User: How does this nanobody sit on its target, ATPase P from Spirochaetales?
Target, possibly a single domain: MVVSYSEGRIRLRFRELRNPLAAAAAEARIRAVQGVTKVAVKVLTGSILIEFDPEVLPLKKLIELGKKELGVLGLSIDIPGLPQD
Starting nanobody: QVQLQESGGGLVQAGGSLRLSCAASGRTSSIKLMGWFRQAPGKEREFVAAVDLRVGNTYYADSVKGRFTISRDNAKNTVFLQMNSLKPEDTAVYYCAGLEIVRNPDGPTFTNYWGKGTQVTVSS

Reply: Structures and outcomes here are all computed, and none is backed by experiment. Numbering runs sequentially along each chain, without an antibody scheme.

The nanobody covers a largely nonpolar helical patch. Its L33, F37, A97 and L99 surround target L21, while F47 meets A24 and W114 meets P20. In CDR3, F110 lies against target E16, A22 and L75. Binder Y59 and N112 hydrogen-bond to target R29 and N19, respectively.

User: Binder P108, in CDR3, grazes target E16. What does P108->N do?

Reply: The variant ranks higher and becomes the template. N108 hydrogen-bonds to the backbone of target G74, which proline cannot do. That probably outweighs a lost contact between binder A97 and target L21.

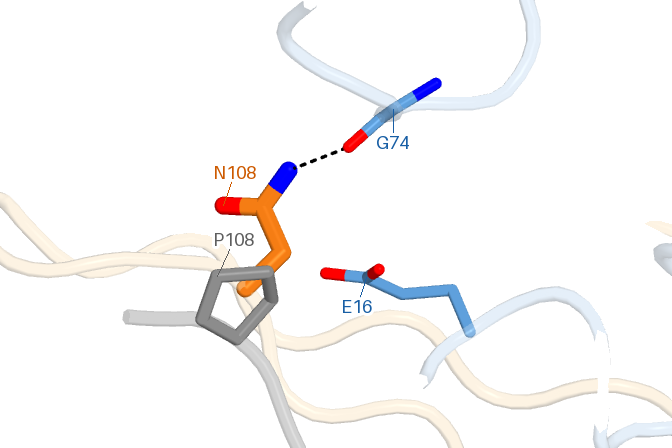
P108->N near target E16 and G74, with the old side chain gray, the new one orange and target residues blue. The close-ups each come from a single predicted structure, whose polar contacts are dashed; some don't hold up in repeat predictions, and the text doesn't count them.

User: What about L33->E, where the CDR1 leucine rests on target L21?

Reply: Predicted affinity falls sharply, and no reliable pose emerges. In this template, a charge beside the nonpolar L21 may be costly.

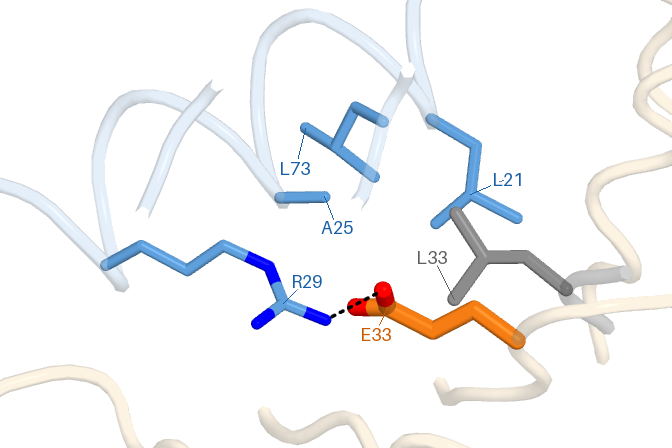
L33->E with target L21, A25, R29 and L73.

User: And Y59->F + F110->Y + T111->N? Y59 in CDR2 covers target A25, A28 and R29, F110 covers E16, A22, G74 and L75, and T111 brushes N19.

Reply: This variant is predicted to bind more weakly. F59 loses A28 and the R29 hydrogen bond. Y110 bonds to the G74 backbone but leaves A22 and L75, and N111 makes no lasting contact. Either aromatic swap could be responsible.

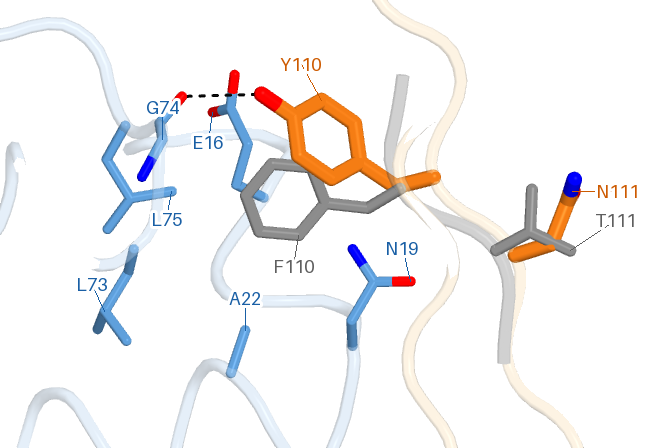
F110->Y + T111->N near target E16, N19, A22 and L75.

User: How does Y59->W + A97->R + N112->V fare? Y59 bonds to target R29, while in CDR3, A97 skims L21 and N112 leans on N19.

Reply: It ranks far lower, with no dependable pose. Arginine may crowd L21, and tryptophan lacks tyrosine's hydroxyl, but the effects cannot be separated.

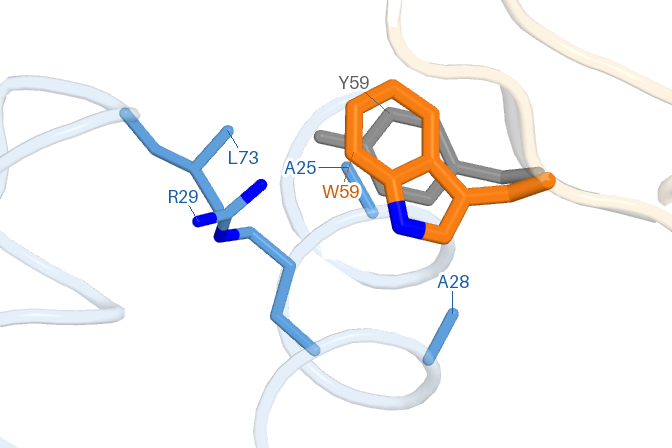
Y59->W laid onto the template's pose, near target A25, A28 and R29.

User: What of D52->L + N57->D + N112->T? In CDR2, D52 and N57 lightly touch target V72 and R29, respectively, and N112 rests on N19.

Reply: Predicted affinity rises, making this the template. L52 packs against target L73, D57 forms a salt bridge with R29, and T112 hydrogen-bonds to N19. Each suits its partner chemically, though none can be credited alone.

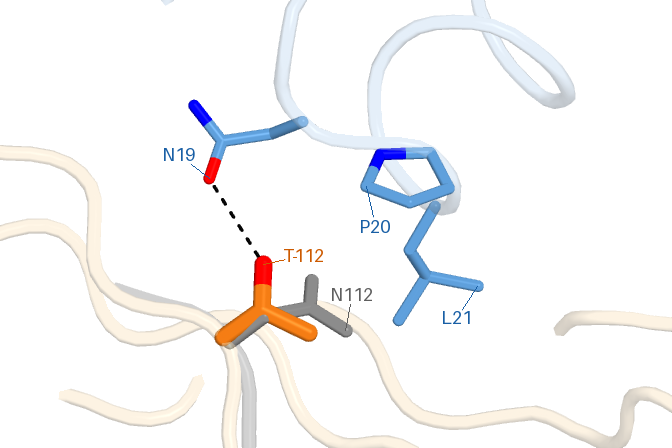
N112->T beside target N19, P20 and L21.

User: G35 in CDR1 just reaches target L21, and F110 spans E16, A22, G74 and L75. What happens with G35->L + F110->S?

Reply: The pair is predicted to be very damaging, and the pose is uncertain. Leucine may not fit where glycine sits, and serine gives up a broad nonpolar surface.

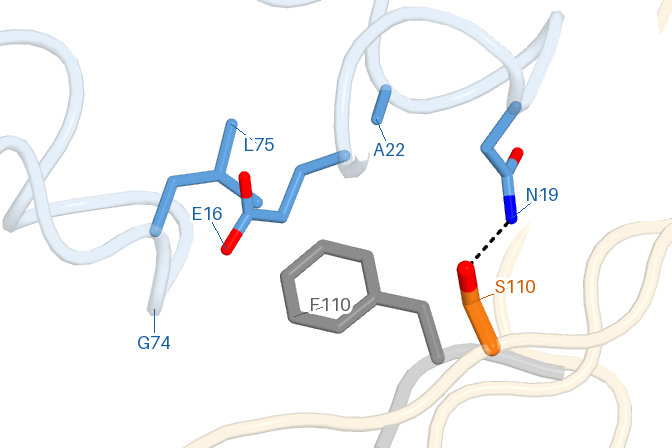
F110->S near target E16, A22, G74 and L75.

User: And Y59->F + T111->N + T112->Y? Y59 and T112 bond to target R29 and N19, and T111 grazes N19.

Reply: It ranks much lower. F59 keeps its packing without the hydrogen bond, and N111 has no stable partner. Y112 lies across target N19, P20 and L21, bonding to the L21 backbone instead of N19. The original polar links may matter more than the added surface.

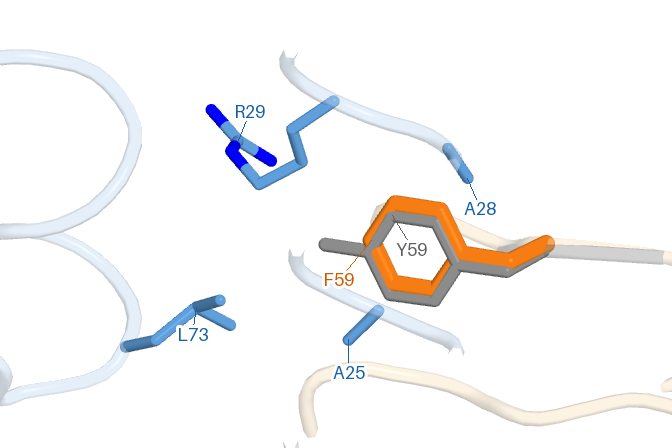
Y59->F with target A25, A28 and R29.

User: What about G35->S + L52->M + Y59->K, at residues that skim target L21, pack against L73 and bond to R29, respectively?

Reply: The variant is predicted to bind far more weakly and has no trustworthy pose. Lysine could be repelled by R29, and serine could crowd L21.

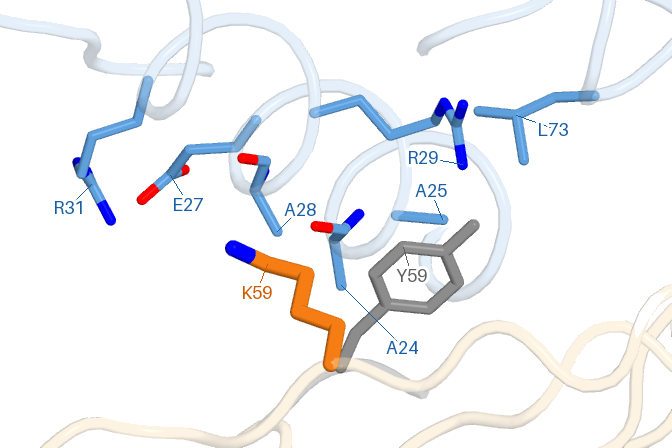
Y59->K laid onto the template's pose, near target A25, A28 and R29.

User: What does Y59->I do alone, given tyrosine's hold on target A25, A28 and R29?

Reply: Predicted affinity falls. I59 still touches A25 and R29 but loses A28 and the hydrogen bond, while binder L52 gains target V72. Tyrosine's reach and hydroxyl both seem useful.

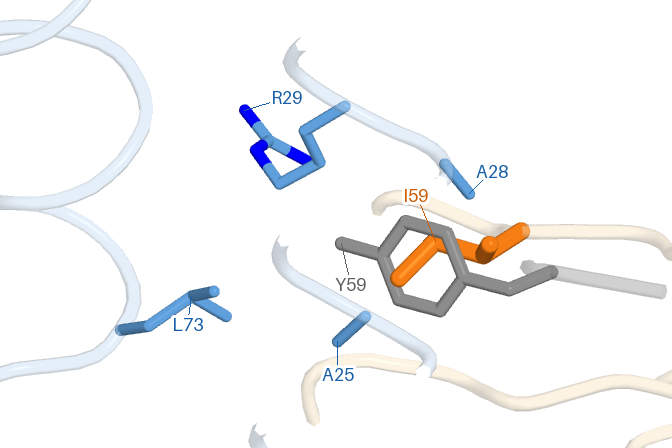
Y59->I with target A25, A28 and R29.

User: How about L33->F + A97->V + T111->A? L33 lies on target L21, A97 brushes it, and T111 brushes N19.

Reply: This set ranks far lower and yields no convincing pose. Enlarging two neighbors of L21 together may overfill the space around it.

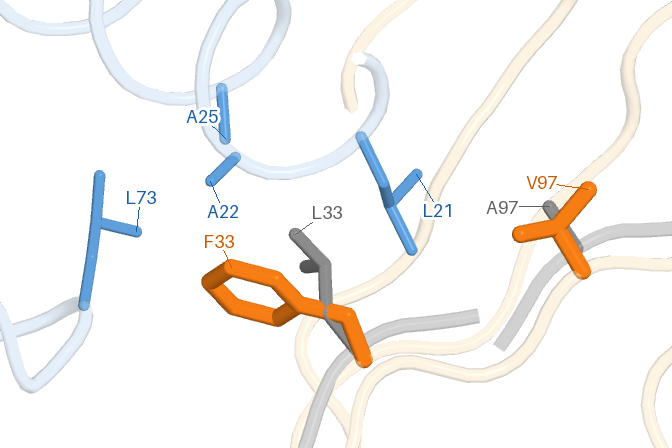
L33->F + A97->V around target L21 and A22.

User: And S30->N + L33->E in CDR1? S30 has no steady contact, and L33 meets target L21.

Reply: The pair is predicted to be advantageous and becomes the template. E33 packs against L21, presumably through its methylenes, and binder A97 regains L21, while N30 stays off the target. The contacts do not explain why L33->E fared so badly before. N30 or the intervening substitutions at 52, 57 and 112 may make the difference.

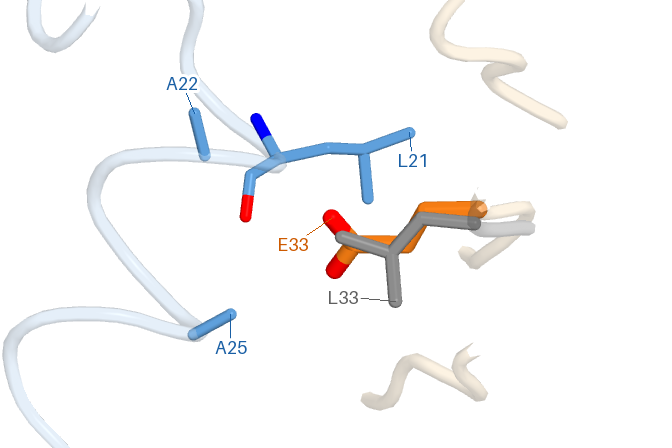
L33->E with target L21, A22 and A25.

User: What does Y59->H do to the tyrosine's contacts with target A25, A28 and R29?

Reply: The variant is predicted to bind more weakly. H59 packs against A24, A25 and A28 and bonds to the A25 backbone, but lets go of R29, which binder L52 now touches. The shorter ring's bond apparently cannot replace tyrosine's.

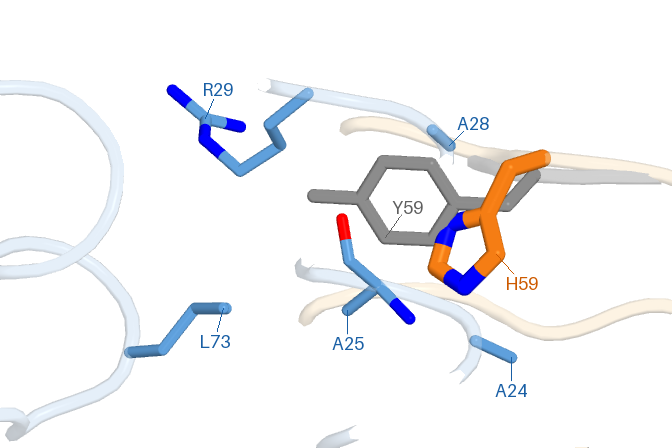
Y59->H with target A24, A25, A28 and R29.

User: What about E33->F + Y59->L + T111->I? E33 meets target L21, Y59 spans A25, A28 and R29, and T111 skims N19.

Reply: Predicted affinity falls steeply. F33 reaches target L21, A25 and L73, but L59 keeps only A25, and I111 still just skims N19. Binder A97 also loses L21, and F110 loses G74. These losses probably outweigh the new packing.

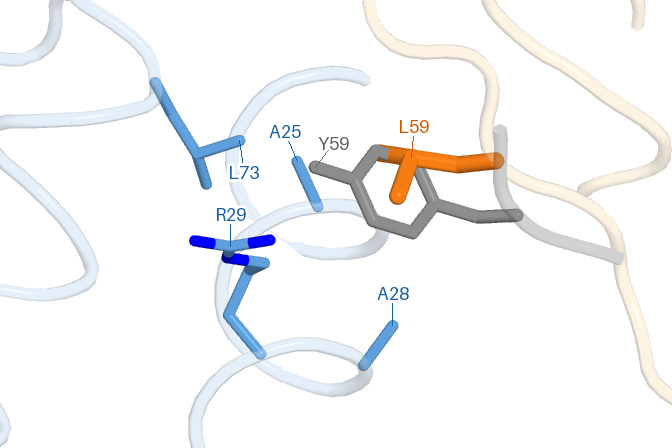
Y59->L with target A25, A28 and R29.

User: And L52->F + I101->L + F110->Y? L52 rests on target L73, I101 in CDR3 grazes it, and F110 covers E16, A22, G74 and L75.

Reply: It ranks much lower. F52 adds target A25, and L101 only brushes G74. Y110 keeps E16 and L75, gains N19 and bonds to the S76 backbone, but leaves A22 and G74. The hydroxyl may draw the ring out of place, though the other substitutions could contribute.

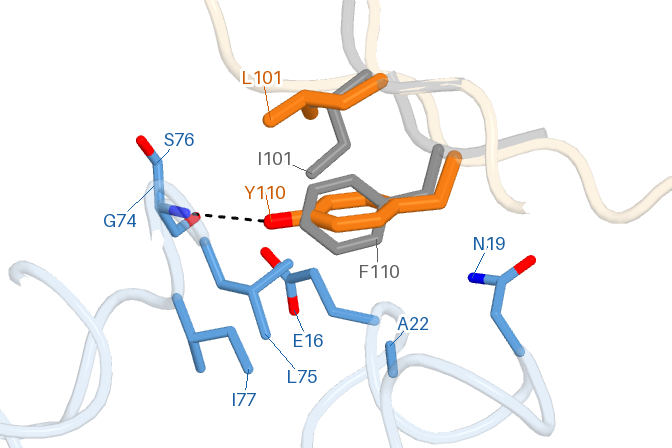
F110->Y + I101->L near target E16, N19, G74, L75 and S76.

User: How does G35->L + Y59->R + F110->V fare? G35 skims target L21, Y59 bonds to R29, and F110 lies between E16, A22, G74 and L75.

Reply: The combination is predicted to be severely damaging, with no reliable pose. Crowding at L21, repulsion from R29 and the loss of both rings are all plausible causes.

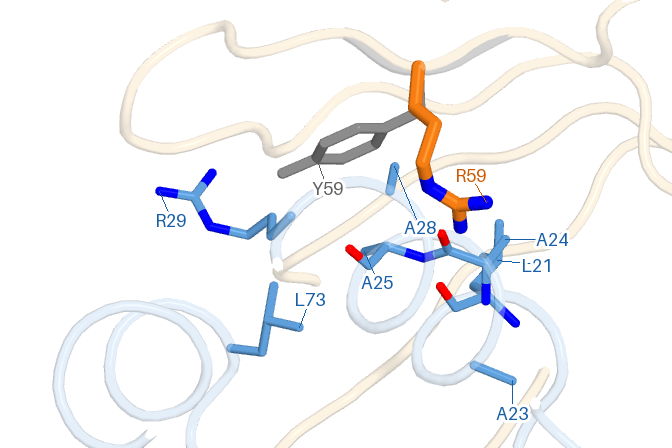
Y59->R laid onto the template's pose, near target A25, A28 and R29.

User: What about G35->K alone, where glycine just reaches target L21?

Reply: Predicted affinity falls sharply, and the pose is unresolved. Since variants carrying leucine or serine here also rank far lower, there may be little room for any side chain.

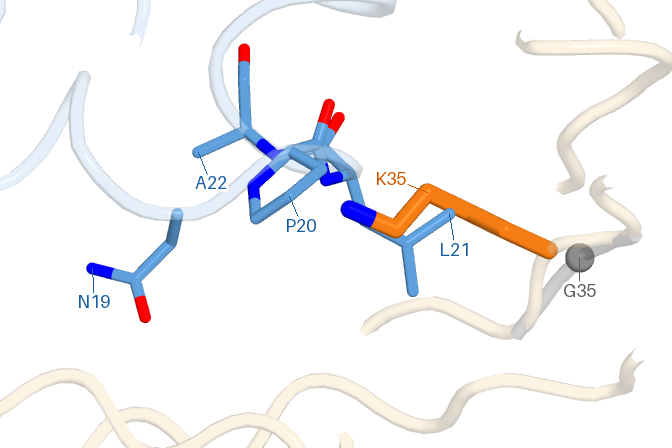
G35->K laid onto the template's pose, near target N19, P20, L21 and A22.

User: Which design comes out best, and what does this target want?

Reply: The best carries S30->N + L33->E + D52->L + N57->D + P108->N + N112->T. It ranks far higher than the start and has a confidently predicted interface.
Final nanobody: QVQLQESGGGLVQAGGSLRLSCAASGRTSNIKEMGWFRQAPGKEREFVAAVLLRVGDTYYADSVKGRFTISRDNAKNTVFLQMNSLKPEDTAVYYCAGLEIVRNPDGNTFTTYWGKGTQVTVSS

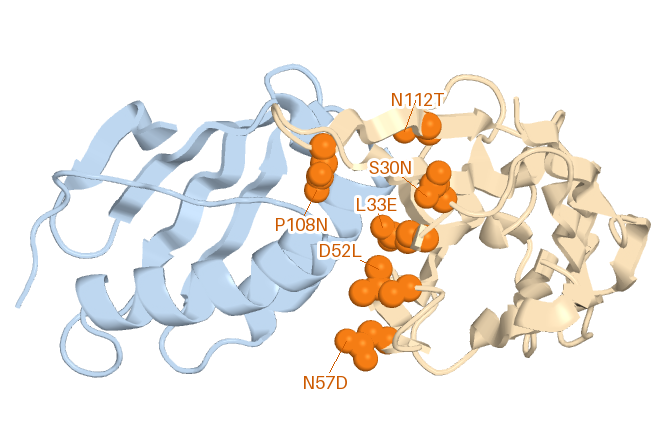
The final complex, with the target pale blue, the binder pale orange and side chains that differ from the start as orange spheres.

The predictions favor a close nonpolar fit around target P20 and L21, supplied by binder F37, A97, L99 and W114, with G35 leaving room and F47 on nearby A24. Position 110 does best as phenylalanine against target A22 and L75, and position 52 as leucine against L73.

Around that core, they favor tyrosine at 59 and aspartate at 57 for target R29, asparagine at 108 for the G74 backbone, and a small polar threonine at 112 for N19. The support for L52, D57 and T112 is shared, and glutamate at 33 is favored only alongside N30 in the later template.

The predictions argue against replacing Y59 or giving position 35 a side chain. From combined substitutions, they also caution against replacing F110, enlarging A97 or placing positive charge near target R29. Extra contacts do not appear to compensate for losing well-placed ones.